Student: A tryptophan on one of the target's helices stands out at this site. The target is a bacterial DUF1440 domain-containing protein: MSLIRSLATGVAAGAVAGAAGTIAMDAVWYRRYRKGGGRARFTRWEFADDVTTWDDASAPGQVGRKALELLTGETPPDSWARPATNAVHWATGVGWGAVFGLAGAVVSRATASYATASRTGGTRAIAARVALAASLGPAAWLTSYATLPLLGVYRPIWKYDAGTLGKDLSAHLVFGLVTASTHALLTWRKR

The starting minibinder, with 63 residues, is: DEELEKAKEAAQYMTNKELFELRRYLKENEDSGDEFVQKLLKHVENLMRRRGILYDGNYIPRF

The predicted pose of the binder on its target:
Amino acid sequence: MSLIRSLATGVAAGAVAGAAGTIAMDAVWYRRYRKGGGRARFTRWEFADDVTTWDDASAPGQVGRKALELLTGETPPDSWARPATNAVHWATGVGWGAVFGLAGAVVSRATASYATASRTGGTRAIAARVALAASLGPAAWLTSYATLPLLGVYRPIWKYDAGTLGKDLSAHLVFGLVTASTHALLTWRKR
Amino acid sequence: DEELEKAKEAAQYMTNKELFELRRYLKENEDSGDEFVQKLLKHVENLMRRRGILYDGNYIPRF
């Protein structure tokens, strides 16, 4: 398989895996929503059916609002709030999956020379992939706190209590675990 | 309505803990029919959505 096909396959599998990870993370948040007294059915909640104005939109929609304002010079009508919220949320999860798939393909290529050469080389290749997989959730989690306050969305990380940060991190660990596991299944090769 | 605008402005400077407590209080009085309570609750929930801390809202609270 050529380098370009290997990278493209990794990216495509990563994007699919990121969608799966997003669903898994959203299931965690939906369970929390229900435990807190929320009563909307999952599909109404997942696709933001009740977001009818920009002010009603959660953080992904506020990022979409600001992006559209930067690109067009004005705030789009409130009817855009729901599709922007959905687009940003899913693009973020799918995008992290694609980046993970690209990184996975690069690591596999970079370790190929020693992965089958010795037991020690094989162990190092596996460890590199495990470290990459373990990094996905924490990276996605941290990036939000590093970048979103610049847009007036979220606050700097030190403004959040440990419980809030931990709740958010645990959801992102689920995202990372499911994304990495799904990607591994999609790219499985018997030996 | 000057009181409402002062309350909305004060809420913007509240910590996350203070917003959780204020929202809880407003929710307990939500059915009172008091427009001040209802409008302030909407503002507080919008602030919490922007901060990513409205966990029982009608959509995913965070990325």

What meets that tryptophan?

Tutor: Target W29 touches Y55, I60 and R62 in the binder's tail. Every structure and binding effect we discuss is a computational prediction, with nothing measured.

Student: What does D56M do in that tail?

Tutor: It is predicted to diminish binding. The binder's aspartate only grazes target Y33 and G36, yet methionine leaves the complex without a reliable pose. Those faint contacts don't explain why.

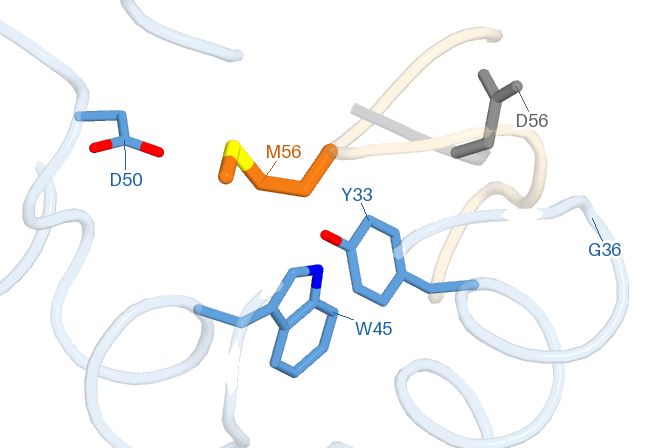
D56M overlaid on the earlier pose near target Y33 and G36, with the old side chain gray, the new orange and target residues blue. Throughout, dashed lines are the polar contacts of just the one model drawn; the discussion ignores those that don't recur across predictions.

Student: And R51E+I60P?

Tutor: That design is predicted to bind far more tightly and becomes the parent sequence. In the binder's third helix, R51 sits near the like charge of target R155; glutamate forms a salt bridge with it and hydrogen-bonds to target Y160. In the tail, proline trades isoleucine's contact with W29 for target D26, W45 and E46. The pose shifts, and binder Q12 and Y13 gain contacts. Neither swap can be credited alone.

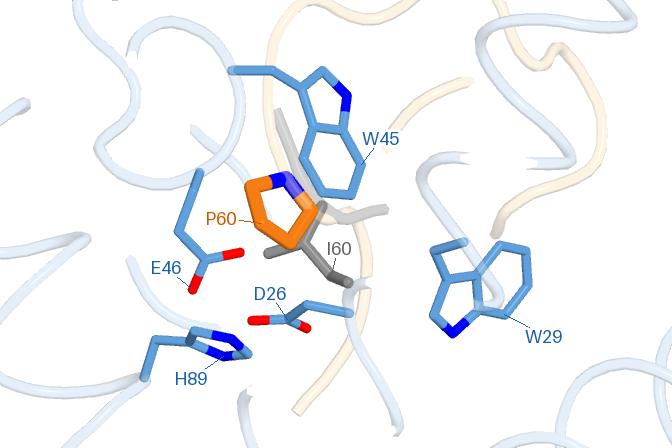
I60P among target D26, W29, W45 and E46.

Student: What about R62H, near the tail's end?

Tutor: It is a poorer predicted binder. Histidine still rests against target W29 and Y154, but loses the salt bridge to D168 and the hydrogen bond to Y145. Arginine's reach and charge probably matter here.

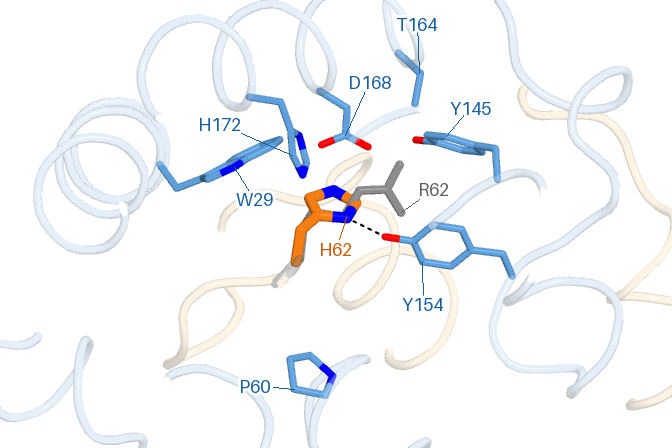
R62H near target W29, Y145, Y154 and D168.

Student: How does Y59W fare?

Tutor: By the score it is far inferior. The tail's tyrosine lies against target V51, A57 and S58. Tryptophan keeps the backbone hydrogen bond to target W45 but exchanges A57 for A48 and D56, while binder Q12 loses its bond to target Y154. The larger ring may unsettle the fit.

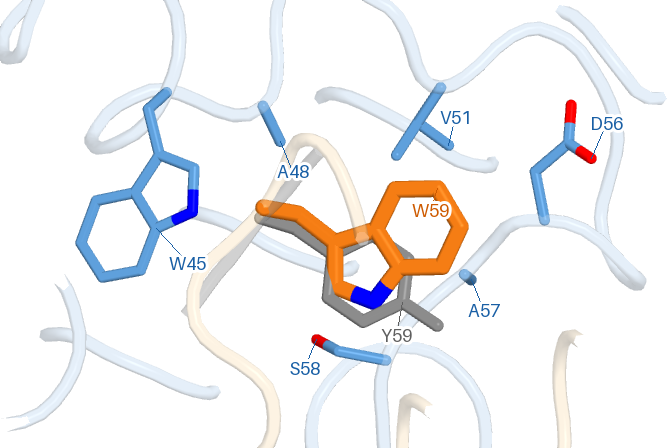
Y59W beside target W45, V51, A57 and S58.

Student: And Y59K at the same position?

Tutor: This is also predicted to be strongly deleterious. Lysine retains tyrosine's partners and adds a hydrogen bond to target D56's backbone, so lost contacts offer no explanation. Tyrosine's particular shape may suit this surface better than either replacement.

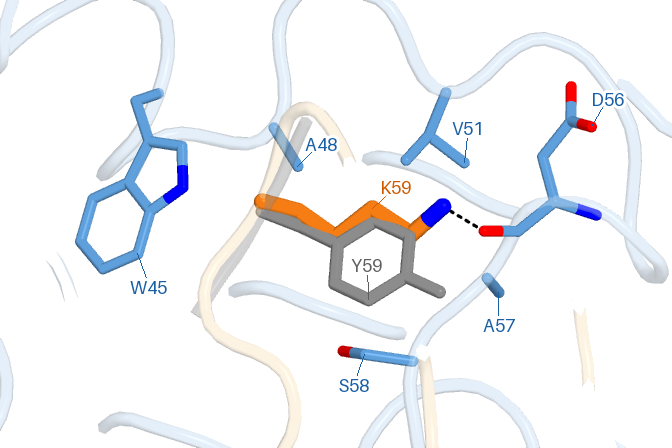
Y59K beside target V51, D56, A57 and S58.

Student: What happens with N16D, in the second helix?

Tutor: It is predicted to boost binding and joins the parent sequence. Asparagine hydrogen-bonds to target R155, D161 and T164. Aspartate turns the R155 contact into a salt bridge and keeps the T164 bond, which apparently outweighs the like charge of nearby D161.

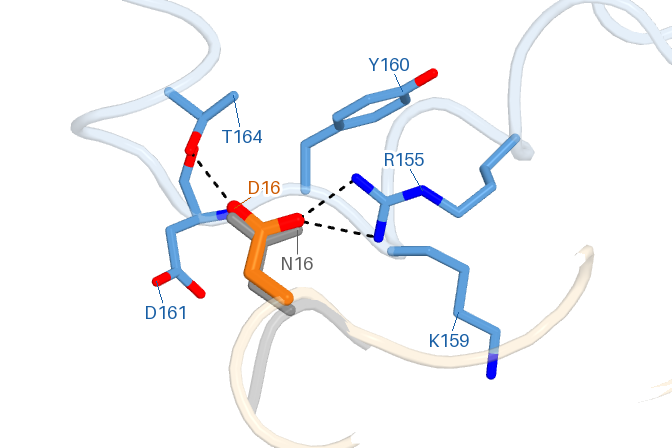
N16D near target R155, D161 and T164.

Student: What about P61L+F63L, both in the tail?

Tutor: The pair is predicted to diminish binding sharply, and no dependable pose emerges. In the parent sequence, P61 touches target W29, while F63 nestles among target V63, V88, T92 and L148. Leucine may fill that largely hydrophobic pocket less well, but this design cannot separate the swaps.

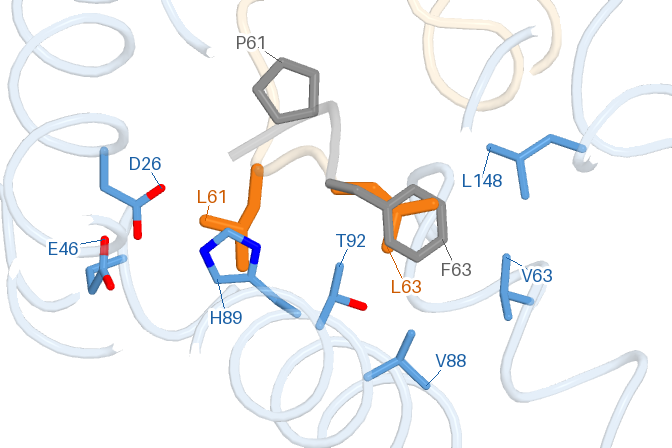
P61L and F63L with target D26, E46, V63, V88, T92 and L148.

Student: And D16F+N46G?

Tutor: It is a much poorer predicted binder. Phenylalanine touches target R155 and Y160 but gives up aspartate's salt bridge and hydrogen bonds. Glycine, in the third helix, drops asparagine's hydrogen bonds to target D55 and D56 and may loosen the helix. Either loss could contribute.

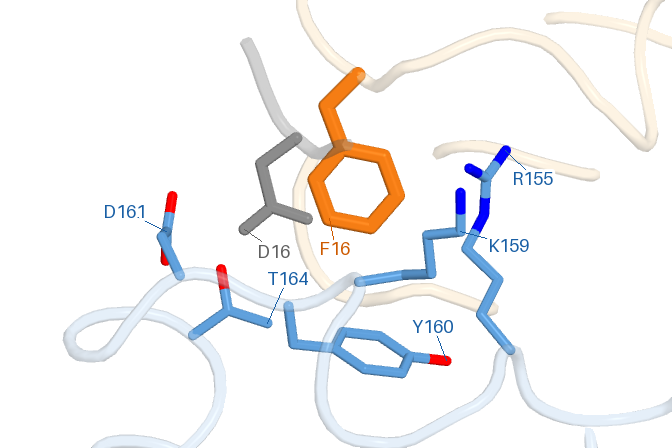
D16F near target R155, Y160, D161 and T164.

Student: What does P61L do alone?

Tutor: It is predicted to bind far more weakly. Leucine leaves target W29 for W45 and H89, and proline's backbone hydrogen bond to target A59 disappears. This swap is costly even with binder F63 intact, so the earlier pair says little about F63 itself.

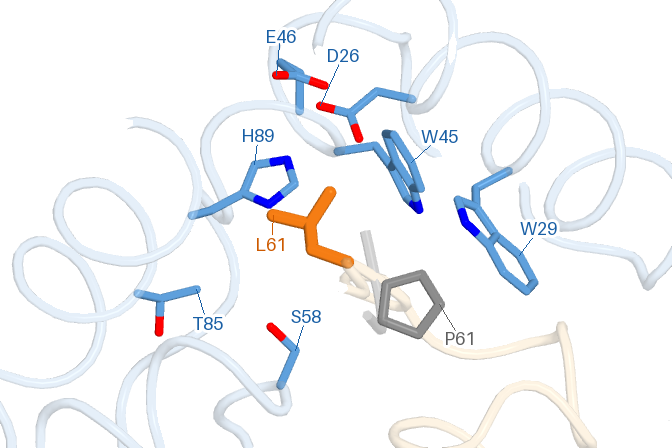
P61L among target W29, W45, S58 and H89.

Student: And next door, P60L?

Tutor: The design is far inferior by the score. Proline fits against target D26, W45 and E46, whereas leucine yields no trustworthy pose. The proline ring restricts the backbone and may hold the tail in shape.

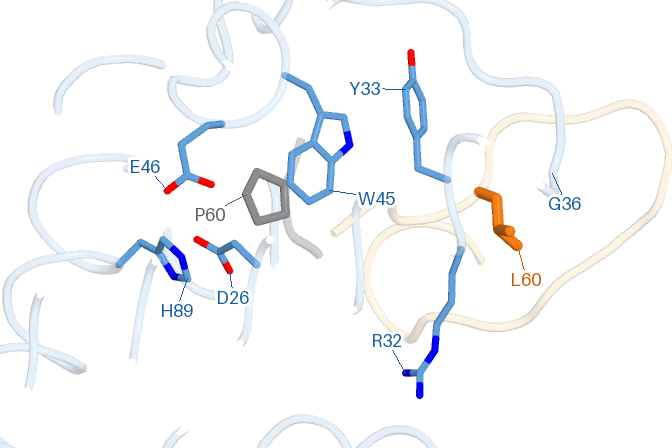
P60L overlaid on the earlier pose near target D26, W45 and E46.

Student: How about P61A?

Tutor: Alanine is predicted to be highly deleterious. The backbone bond to target A59 survives, but the W29 contact goes. Both replacements at binder position 61 lose that contact, suggesting that proline contributes packing against the tryptophan, perhaps along with rigidity.

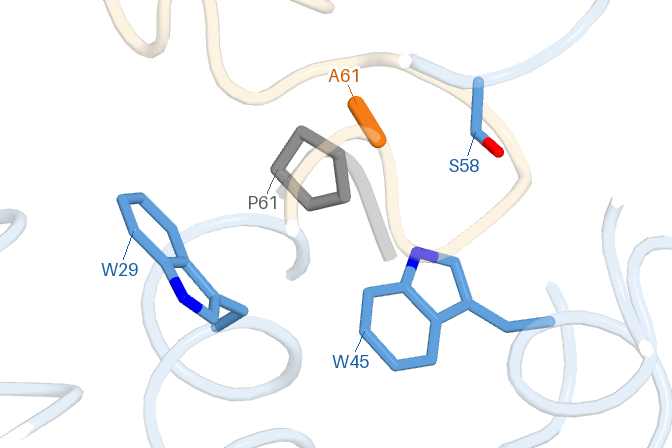
P61A near target W29, W45 and S58.

Student: What does Q12V do in the first helix?

Tutor: It is predicted to diminish binding greatly. Glutamine hydrogen-bonds to the backbone of target G152 and Y154, while valine merely brushes R155 and P156. Binder Y13 also loses its contact with P156. A short side chain that branches early may not reach this loop properly.

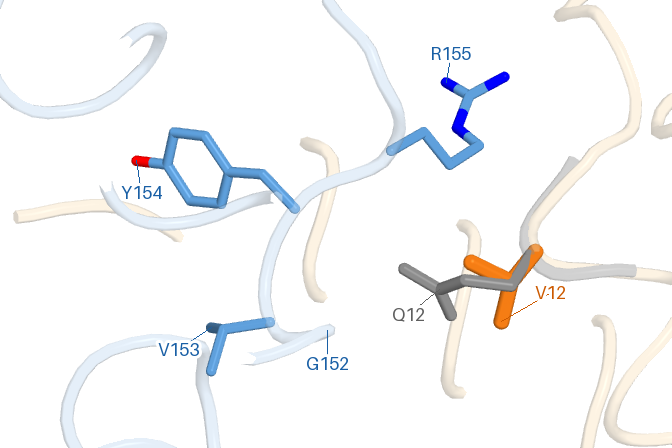
Q12V beside target G152, Y154 and R155.

Student: And Y55F, back in the tail?

Tutor: This design is predicted to bind much more weakly. Tyrosine lies against target W29 and R32 and hydrogen-bonds to K167. Phenylalanine keeps no stable contact, the pose moves, and binder Q12 and Y13 lose contacts too. Only the hydroxyl is removed, so it probably anchors the ring.

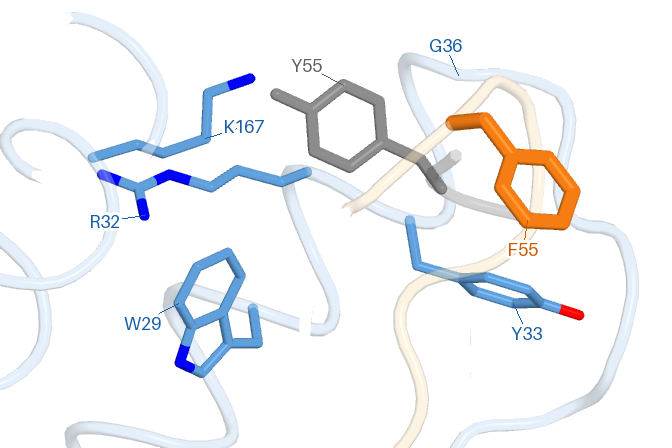
Y55F near target W29, R32 and K167.

Student: What about Q12M?

Tutor: It is a better predicted binder, and the parent sequence now takes M12. Methionine replaces glutamine's hydrogen bonds with packing against target Y154 and R155. Those bonds are therefore dispensable in the model. Taken with valine, this suggests that the position needs length and flexibility more than polarity.

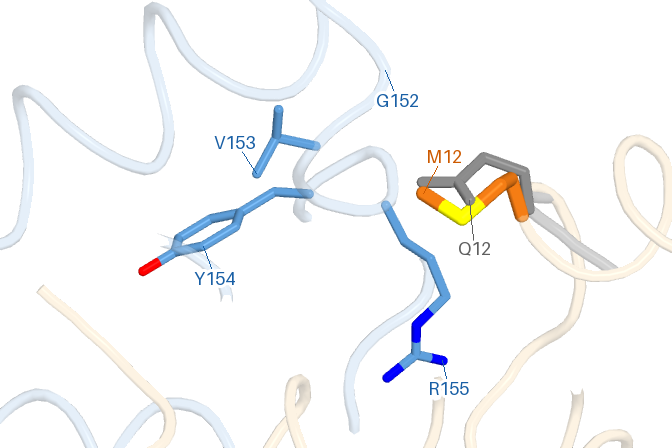
Q12M beside target G152, Y154 and R155.

Student: How does R50L+P60D fare?

Tutor: It is far inferior by the score, with no credible pose. In the third helix, R50 hydrogen-bonds to target D55's backbone and touches S58 and Q62; leucine's side chain cannot make that bond. Aspartate at binder position 60 removes the ring and could repel target D26 and E46. Their separate effects are unknown.

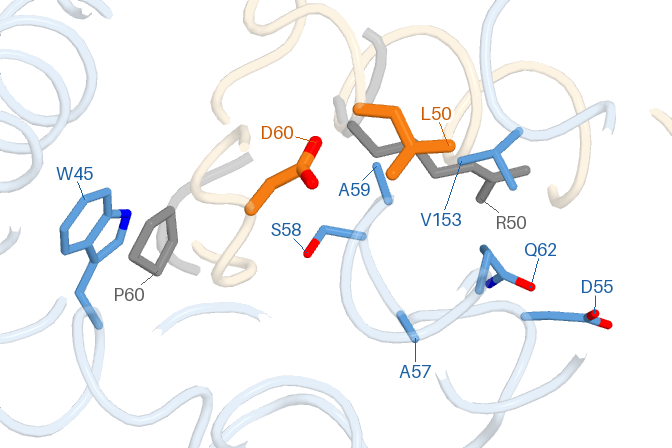
R50L and P60D with target W45, D55, S58 and Q62.

Student: And I53Q, early in the tail?

Tutor: It is predicted to be deleterious. Isoleucine sits against target T164, whereas glutamine only skims T164, R155 and Y160. Binder Y13 and T15 also lose contacts. A compact nonpolar side chain seems to sit more securely here.

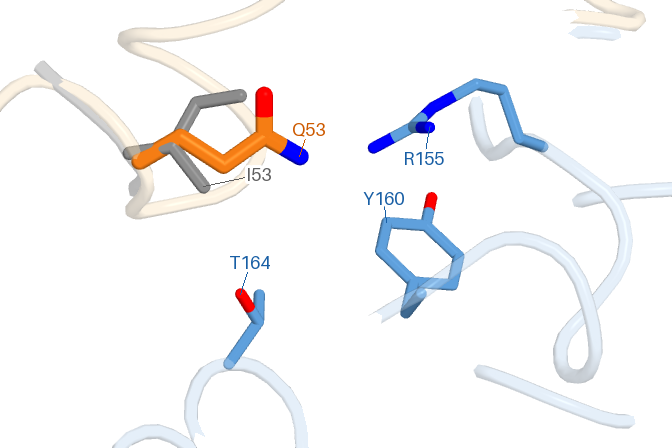
I53Q near target R155, Y160 and T164.

Student: Which design is best overall?

Tutor: The one carrying Q12M+N16D+R51E+I60P is a far better predicted binder than the start, and its interface is modelled with confidence. Its sequence is: DEELEKAKEAAMYMTDKELFELRRYLKENEDSGDEFVQKLLKHVENLMRREGILYDGNYPPRF

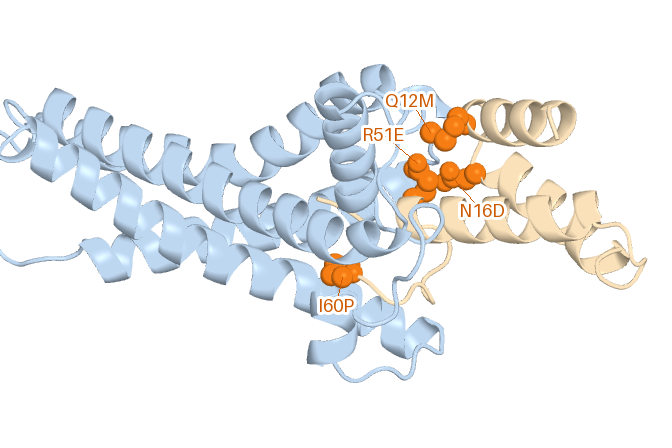
The final complex, with the target pale blue, the binder pale orange and side chains that differ from the start as orange spheres.

Student: What does this target want from a binder?

Tutor: The predictions favor acidic side chains around target R155, supplied by binder D16 and E51, although E51 never appears as a lone swap. Beside them, they favor a long, flexible residue at binder position 12, with methionine ahead of glutamine, and nonpolar I53 against target T164.

In the binder's tail, they favor Y55 with its hydroxyl toward target K167, tyrosine at 59, prolines at 60 and 61 against target W45 and W29, and R62 paired with target D168. Binder F63 fills a hydrophobic pocket, and N46 and R50 hydrogen-bond to target D55, but none of these is changed alone, so their importance is less certain.

The predictions argue against valine at binder position 12, methionine at 56, tryptophan or lysine at 59, and giving up either tail proline, the Y55 hydroxyl or the R62 salt bridge.